# Minibinder design against an extracellular protease from Cystobacterineae

Target protease sequence, possibly a single domain: MLHTTWSVHAPLPSNPLALATTVTTGLNQLSRTVYEVDVPAGKKRLQVTATRAAGQSGQFKLYVRQGSAPAVPSAVDCTADSTTLPAVCSIVDPVADKAYVMVEAVSNVSSLSLRVDALTK

Starting binder sequence: MSDDDEESDEVMRTQDEFFEENYGGIGRLSPAERAEMREQARNYRANTRANYRQARREARARASSSSSS

Here is the predicted structure of the unmutated complex.
């Protein structure tokens, strides 16, 4: 019967992402993409910004967690969605550890742009 | 006291870079697309400020509630 029961067979693949670098990607409906970012010590704010190209209607959700990949919906440090673009998620006084950013496509998103900044203010 | 912080030079530069990279020059967009881009720029400031304030409240709450002896 079921092709699969929804369960964690393996961790979601994570893609390395450099700070202050915009990545652009497409996401199929219901897929999730996870990025991982190394956060330096001494930063005051970790800010994640995501949008889609103007004129497009793809919807997505954004989840951020430090230390391990987000376990949605409850195990996240920050959430945002595409209801009001750009989606912005912030963590104050981030730890010097990996930050994981998950983007989940609610509908097909042909050109999603994502950027993570570690800010001193 | 005040609004927490004004948008820093870092935040403003991030906005400029993000939209420039995504659109490569707004002059190529239709009028409707340009209007959406302007709306996103306004929302960026508001969302950044709101999310930062919320994040600060949550960080303070975690620090207070995690104190144990």
């Amino acid at each position: 019967m079921l092709h699969t029961t929804w369960s964690v067979h393996a961790p979601l693949p994570s893609n390395p992402l450099a700070l202050a670098t915009t990545v652009t990607t497409g996401l199929n409906q219901l897929s999730r993409t996870v990025y991982e970012v190394d956060v330096p010590a001494g930063k005051k704010r970790l800010q994640v910004t995501a949008t889609r190209a103007a004129g497009q209607s793809g919807q997505f959700k954004l989840y951020v967690r430090q230390g391990s990949a987000p376990a949605v919906p409850s195990a996240v440090d920050c959430t945002a969605d595409s209801t009001t673009l750009p989606a912005v998620c912030s963590i104050v006084d981030p730890v010097a550890d990996k930050a994981y950013v998950m983007v989940e496509a609610v509908s097909n998103v042909s050109s999603l742009s994502l950027r993570v900044d570690a800010l001193t203010k | 006291m005040s609004d927490d912080d004004e948008e820093s030079d870092e935040v403003m530069r991030t906005q400029d870079e993000f939209f420039e990279e995504n659109y490569g020059g707004i002059g190529r967009l239709s009028p409707a697309e340009r209007a959406e881009m302007r709306e996103q720029a306004r929302n960026y400031r508001a969302n950044t400020r709101a999310n930062y304030r919320q994040a600060r409240r949550e960080a303070r709450a975690r620090a207070s509630s995690s104190s144990s002896s």

All structures and binding effects described here are computed predictions that await experimental testing.

## Glu36Asp

Glu36, in the binder's second helix, packs against target Ala54 and hydrogen-bonds to the Gly55 backbone. With aspartate there, the design is about level with the incumbent, the best design so far, and is not kept. Asp36 exchanges both contacts for a salt bridge to target Arg52, apparently an even trade.

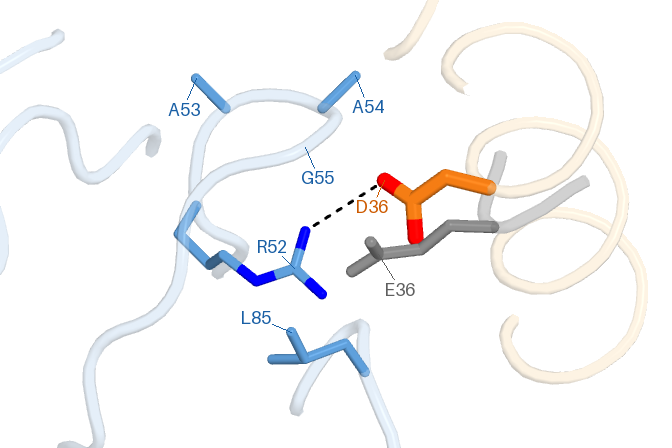
Glu36Asp near target Arg52, Ala54 and Gly55, with the old side chain gray, the new one orange and target residues blue. Dashes in these pictures mark polar contacts in a single prediction; the discussion ignores those that don't recur across predictions.

## Phe18Leu and Gln40Leu

Phe18, in the first helix, lies across target Thr22, Thr49, Ala50, Thr51, Ser113 and Arg115. Gln40, in the second, hydrogen-bonds to target Thr51 and touches Leu85. The double replacement is inferior by the score and is dropped. No reliable binding arrangement emerges; reduced packing or the missing hydrogen bond could be responsible.

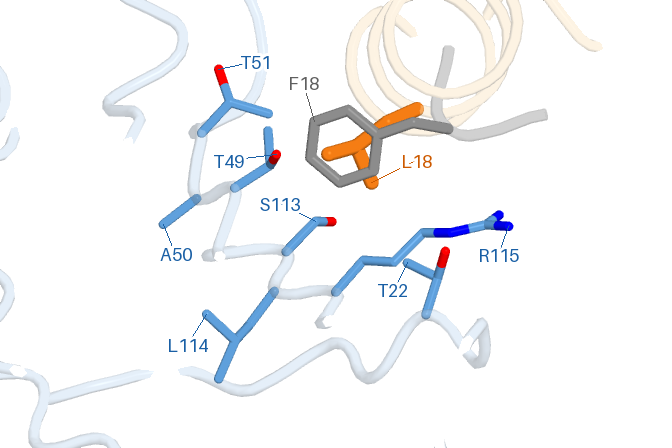
Phe18Leu beside target Thr49, Thr51 and Arg115.

## Phe18Asp and Tyr44Asp

Aspartate replaces both Phe18 and the second helix's Tyr44, which hydrogen-bonds to target Gln47 and packs against Thr49, Pro86 and Val88. This design also proves inferior and is discarded. Its placement is uncertain, plausibly because two short, charged groups cover this largely uncharged surface poorly.

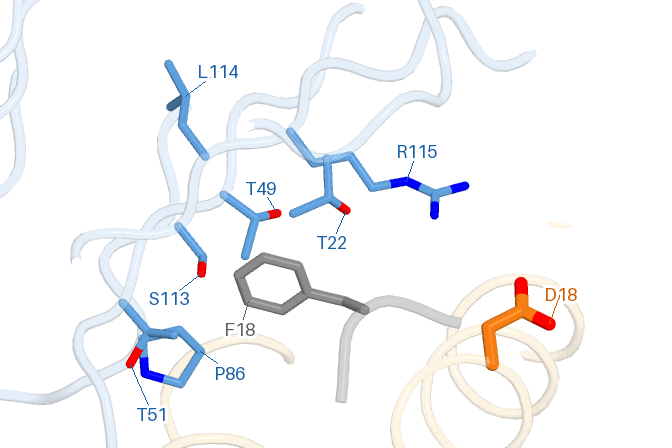
Phe18Asp, superimposed on the earlier complex, near target Thr49, Thr51 and Arg115.

## Tyr23Arg and Arg56Tyr

The binder's Tyr23 rests on target Ala54 and hydrogen-bonds to the backbones of Arg52 and Ala54, while its Arg56 touches target Val92. Replacing both leaves the score essentially unchanged, so the incumbent stays. Arg23 finds no lasting partner and Tyr56 still meets Val92. Either both changes are mild or they offset each other.

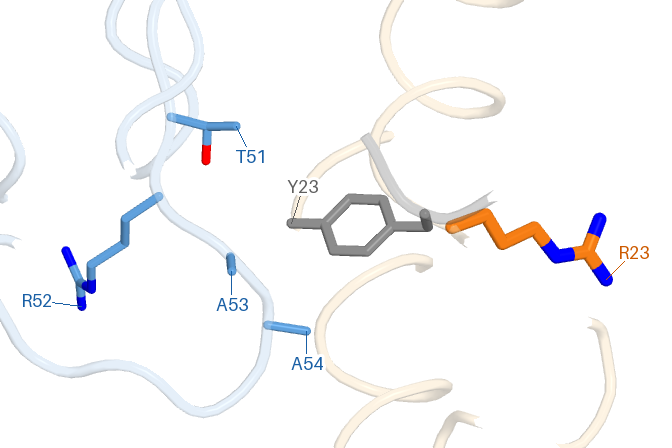
Tyr23Arg beside target Arg52, Ala53 and Ala54.

## Glu21Ala and Arg56Gln

Binder Glu21 hydrogen-bonds to target Thr22, and Arg56 leans on target Val92. The design carrying alanine and glutamine ties with the incumbent and is set aside. Ala21 packs against Thr22 and Gln56 only grazes Val92, suggesting that neither original contact contributes much.

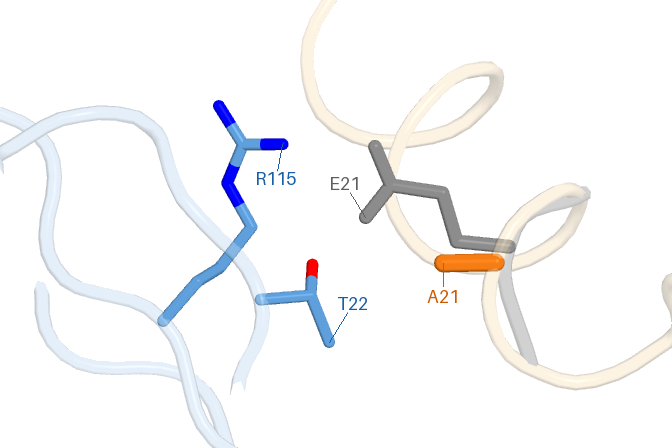
Glu21Ala with target Thr22 and Arg115.

## Asn51Ser

Asn51, in the binder's second helix, hydrogen-bonds to the backbone of target Val88. Serine is superior by the score, and this design becomes the incumbent. Ser51 packs against target Val88 and Cys89 and hydrogen-bonds to Ser90. The smaller polar side chain probably fits more closely against this strand.

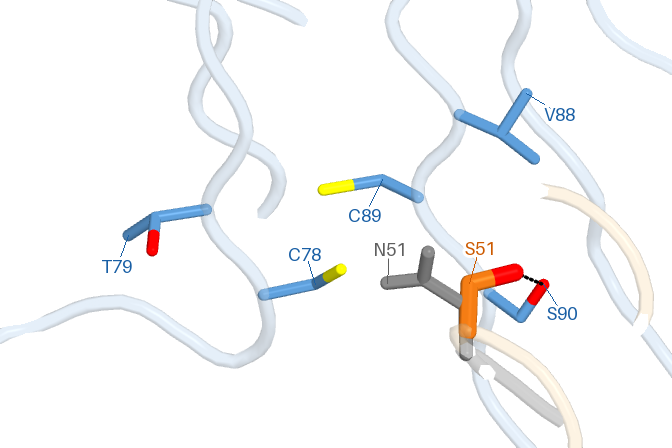
Asn51Ser beside target Val88, Cys89 and Ser90.

## Asp4Asn

Asp4, near the binder's amino terminus, has no persistent target contact. Removing its charge makes no appreciable difference, and the replacement is not retained. Asn4 likewise stays clear of the target.

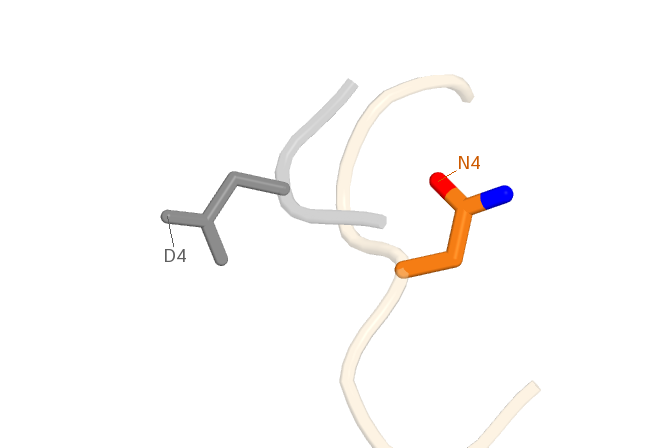
Asp4Asn, with the old binder superimposed on the new complex and no target residue close enough to draw.

## Tyr52Arg and Arg56Lys

The binder's Tyr52 packs against target Arg45 and Val92, and Arg56 shares the Val92 contact. With both replaced, the design is far inferior by the score and is rejected. The complex has no dependable predicted arrangement. Since position 56 has accepted other residues, suspicion falls on Tyr52Arg, which swaps a ring for a positive charge near target Arg45, though it is not tested alone.

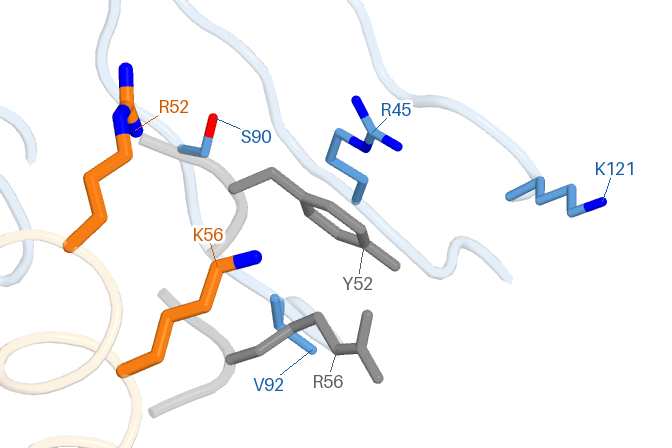
Tyr52Arg and Arg56Lys, superimposed on the earlier complex, near target Arg45 and Val92.

## Glu21Leu

Leucine now replaces binder Glu21, the hydrogen-bond partner of target Thr22. The score hardly moves, and the incumbent stands. Leu21 just brushes Thr22, further evidence that this hydrogen bond is dispensable.

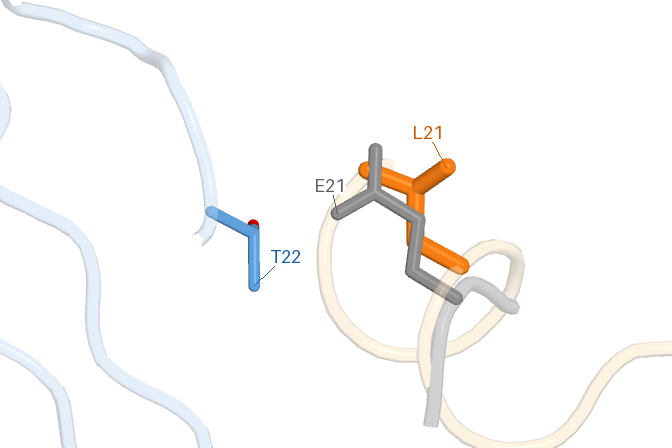
Glu21Leu next to target Thr22.

## Thr14Val and Glu58Arg

In the incumbent, Thr14 of the first helix touches target Asp117, and Glu58 of the second only skims target Asp77. The pair of replacements is superior by the score, and both are carried forward. Val14 packs against target Arg115 as well as Asp117, while Arg58 hydrogen-bonds to the Asp77 backbone. Better nonpolar packing and the removal of a negative charge near Asp77 are both plausible causes that this design cannot separate.

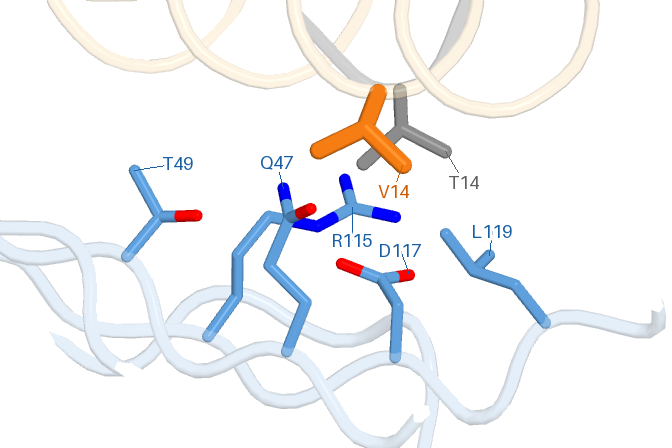
Thr14Val near target Arg115, Asp117 and Leu119.

## Glu33Gly and Tyr44Phe

Binder Glu33 touches target Ala54, while Tyr44 hydrogen-bonds to target Gln47 and covers Thr49 and Pro86. The new design scores on a par with the incumbent and is not adopted. Gly33 loses its contact, but Phe44 packs against Thr49, Pro86 and Val88. The ring at position 44 seems to matter more than its hydroxyl.

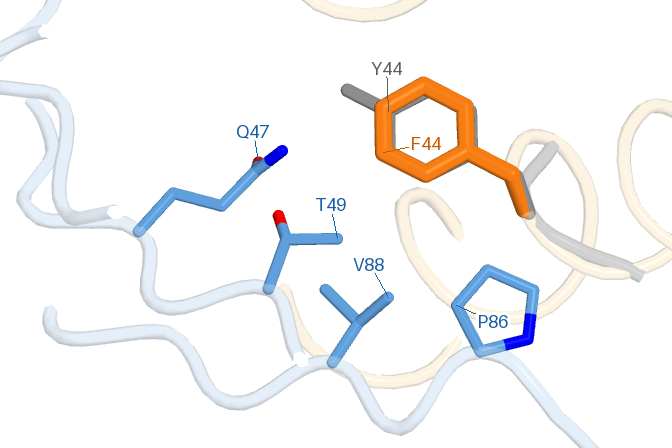
Tyr44Phe among target Gln47, Thr49, Pro86 and Val88.

## Val14Asp and Glu36Ile

Binder Val14 sits against target Arg115 and Asp117. Glu36 contacts target Ala54 and Gly55 and, in this incumbent, forms a salt bridge with Arg52. Replacing both gives an inferior design, which is dropped. The binder shifts: Asp14 pairs with target Lys121, Ile36 keeps only Ala54, and binder Glu10 loses Leu119 and Thr120. Repulsion from Asp117 may drive the movement, although the lost polar contacts at position 36 could contribute.

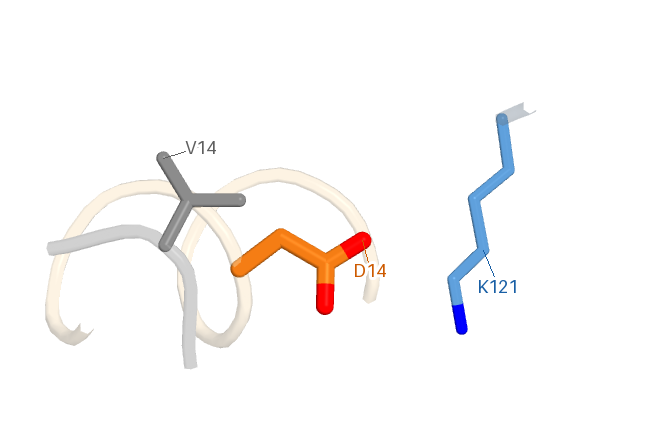
Val14Asp near target Lys121, with the old binder superimposed on the new complex.

## Phe18Gln

Binder Phe18 spans the target strands bearing Thr49 and Arg115. Glutamine yields a comparable score and is not kept. Gln18 covers less surface but still packs against both residues and hydrogen-bonds to the Thr49 backbone, which may compensate. A ring is therefore not essential here, and the earlier setbacks may owe much to the accompanying replacements at positions 40 and 44.

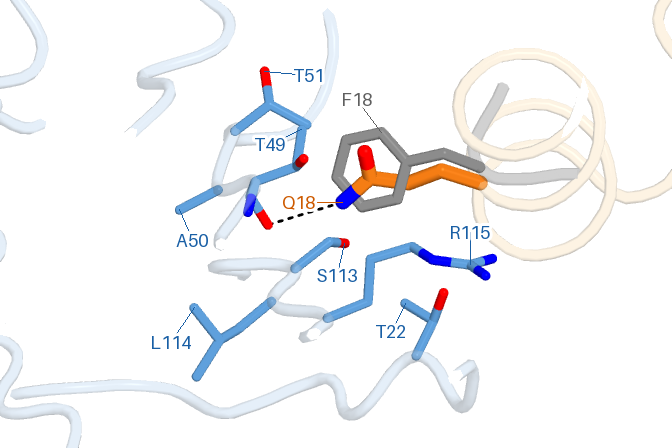
Phe18Gln beside target Thr49, Thr51 and Arg115.

## Glu6Lys and Tyr23Phe

Binder Glu6 has no stable target partner, and Tyr23, in this incumbent, simply packs against target Ala54. By the score, the design with lysine and phenylalanine is superior, and it takes over as incumbent. Lys6 remains free, Phe23 keeps Ala54, and binder Asn22 gains packing against target Thr51. Shedding an unpaired hydroxyl or altering the overall charge might help, but the contacts do not settle the cause.

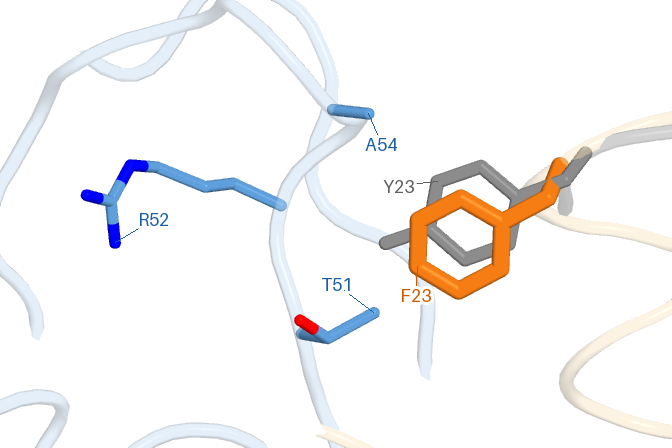
Tyr23Phe near target Thr51, Arg52 and Ala54.

## Gln40Asp

Binder Gln40 hydrogen-bonds to target Thr51 and packs against Leu85 and Pro86. Aspartate is far inferior by the score and is discarded. Asp40 loses the hydrogen bond and scarcely reaches Leu85 and Pro86, while binder Phe18 and Phe19 also lose contacts. The site appears to need both glutamine's length and its neutral amide, consistent with the earlier design containing Leu40.

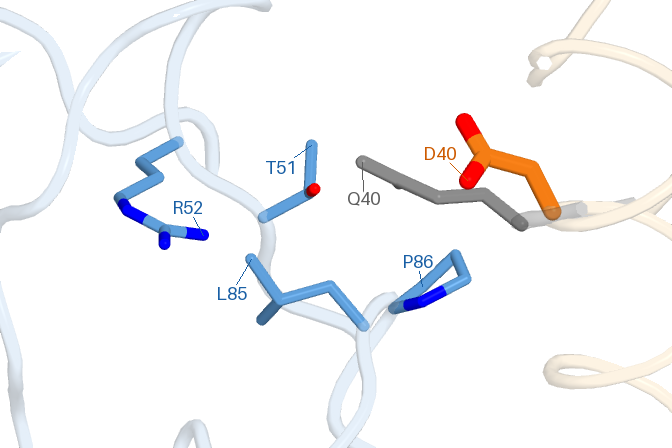
Gln40Asp beside target Thr51, Leu85 and Pro86.

## Asn22Val

The binder's Asn22 touches target Thr51 and hydrogen-bonds to Ser113. Valine gives a superior score and enters the incumbent. Val22 gives up the hydrogen bond but packs against target Thr51 and Ala53. Binder Phe23 also reaches Ala53, and Gln40 gains a hydrogen bond to the backbone of target Arg52. A compact nonpolar group probably suits the methyl groups on this patch.

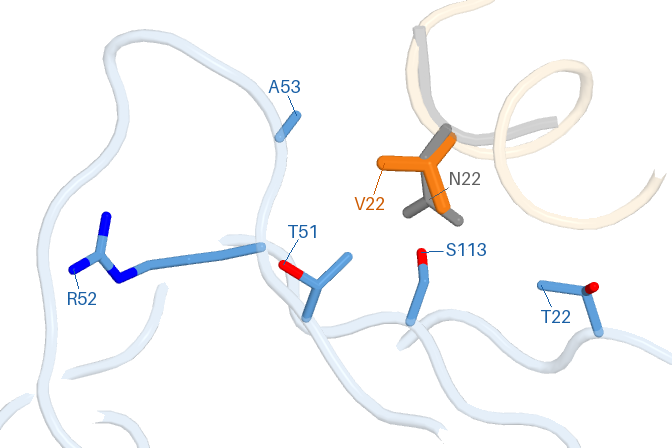
Asn22Val among target Thr51, Ala53 and Ser113.

## Lys6Tyr and Arg28Gln

Neither Lys6 nor Arg28, in the binder's connecting loop, consistently touches the target. Replacing them leaves the score about where it was, and neither change is kept. Tyr6 makes only glancing contact with target Arg45 and Gln28 makes none, as expected of peripheral positions.

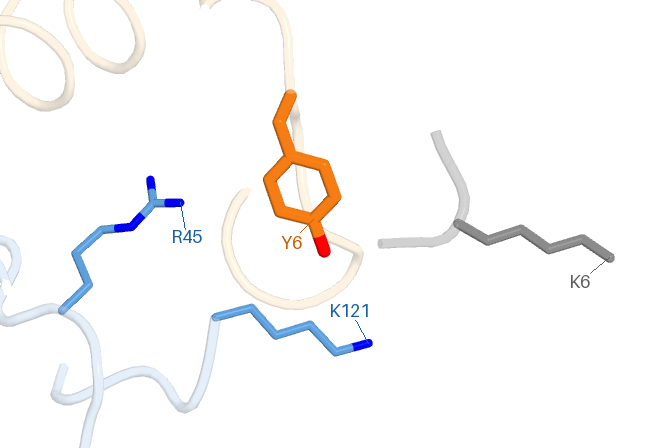
Lys6Tyr near target Arg45 and Lys121, with the old binder superimposed on the new complex.

## Lys6Tyr and Glu21Asp

Tyrosine again replaces the binder's unengaged Lys6, and aspartate replaces Glu21, which now packs against target Thr22. The result is another tie, leaving the incumbent in place. Tyr6 has no steady partner. Asp21 adds a hydrogen bond to Thr22, perhaps offset as binder Val22 and Phe23 lose target Ala53.

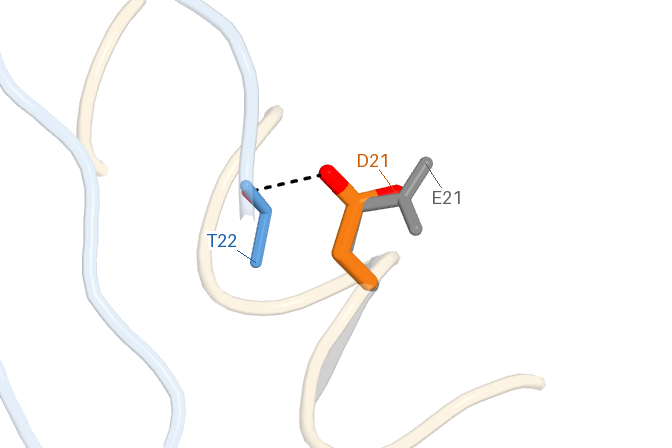
Glu21Asp next to target Thr22.

## The final design

The best design combines Glu6Lys, Thr14Val, Asn22Val, Tyr23Phe, Asn51Ser and Glu58Arg. It is far superior to the starting binder by the score, and its interface is predicted with confidence.

Final binder sequence: MSDDDKESDEVMRVQDEFFEEVFGGIGRLSPAERAEMREQARNYRANTRASYRQARRRARARASSSSSS

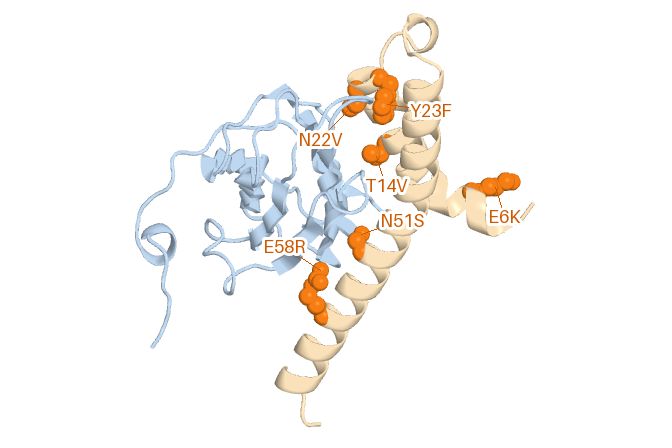
The final complex, with the target pale blue, the binder pale orange and side chains that differ from the start as orange spheres.

## What the target wants

The predictions favor two helices laid across the target's strands and adjoining loops. The clearest preferences on the binder are glutamine at 40, reaching target Thr51, Leu85 and Pro86; a small polar serine at 51, beside target Ser90; and a compact nonpolar valine at 22, against target Thr51 and Ala53.

Paired replacements suggest, less firmly, keeping aromatic rings at binder position 44, over target Thr49 and Pro86, and at 52, against target Arg45 and Val92. They also support Val14 beside target Arg115 and Asp117, Phe23 against Ala54, and Arg58 near Asp77. Binder position 18 makes broad contact as phenylalanine but accepts glutamine, while positions 4, 21, 28 and 56 appear tolerant.

The predictions disfavor aspartate at binder position 40 and, with the same caution about pairs, aspartate at 14 or 44 and arginine at 52. A new salt bridge or hydrogen bond does not by itself ensure stronger predicted binding when existing contacts are lost.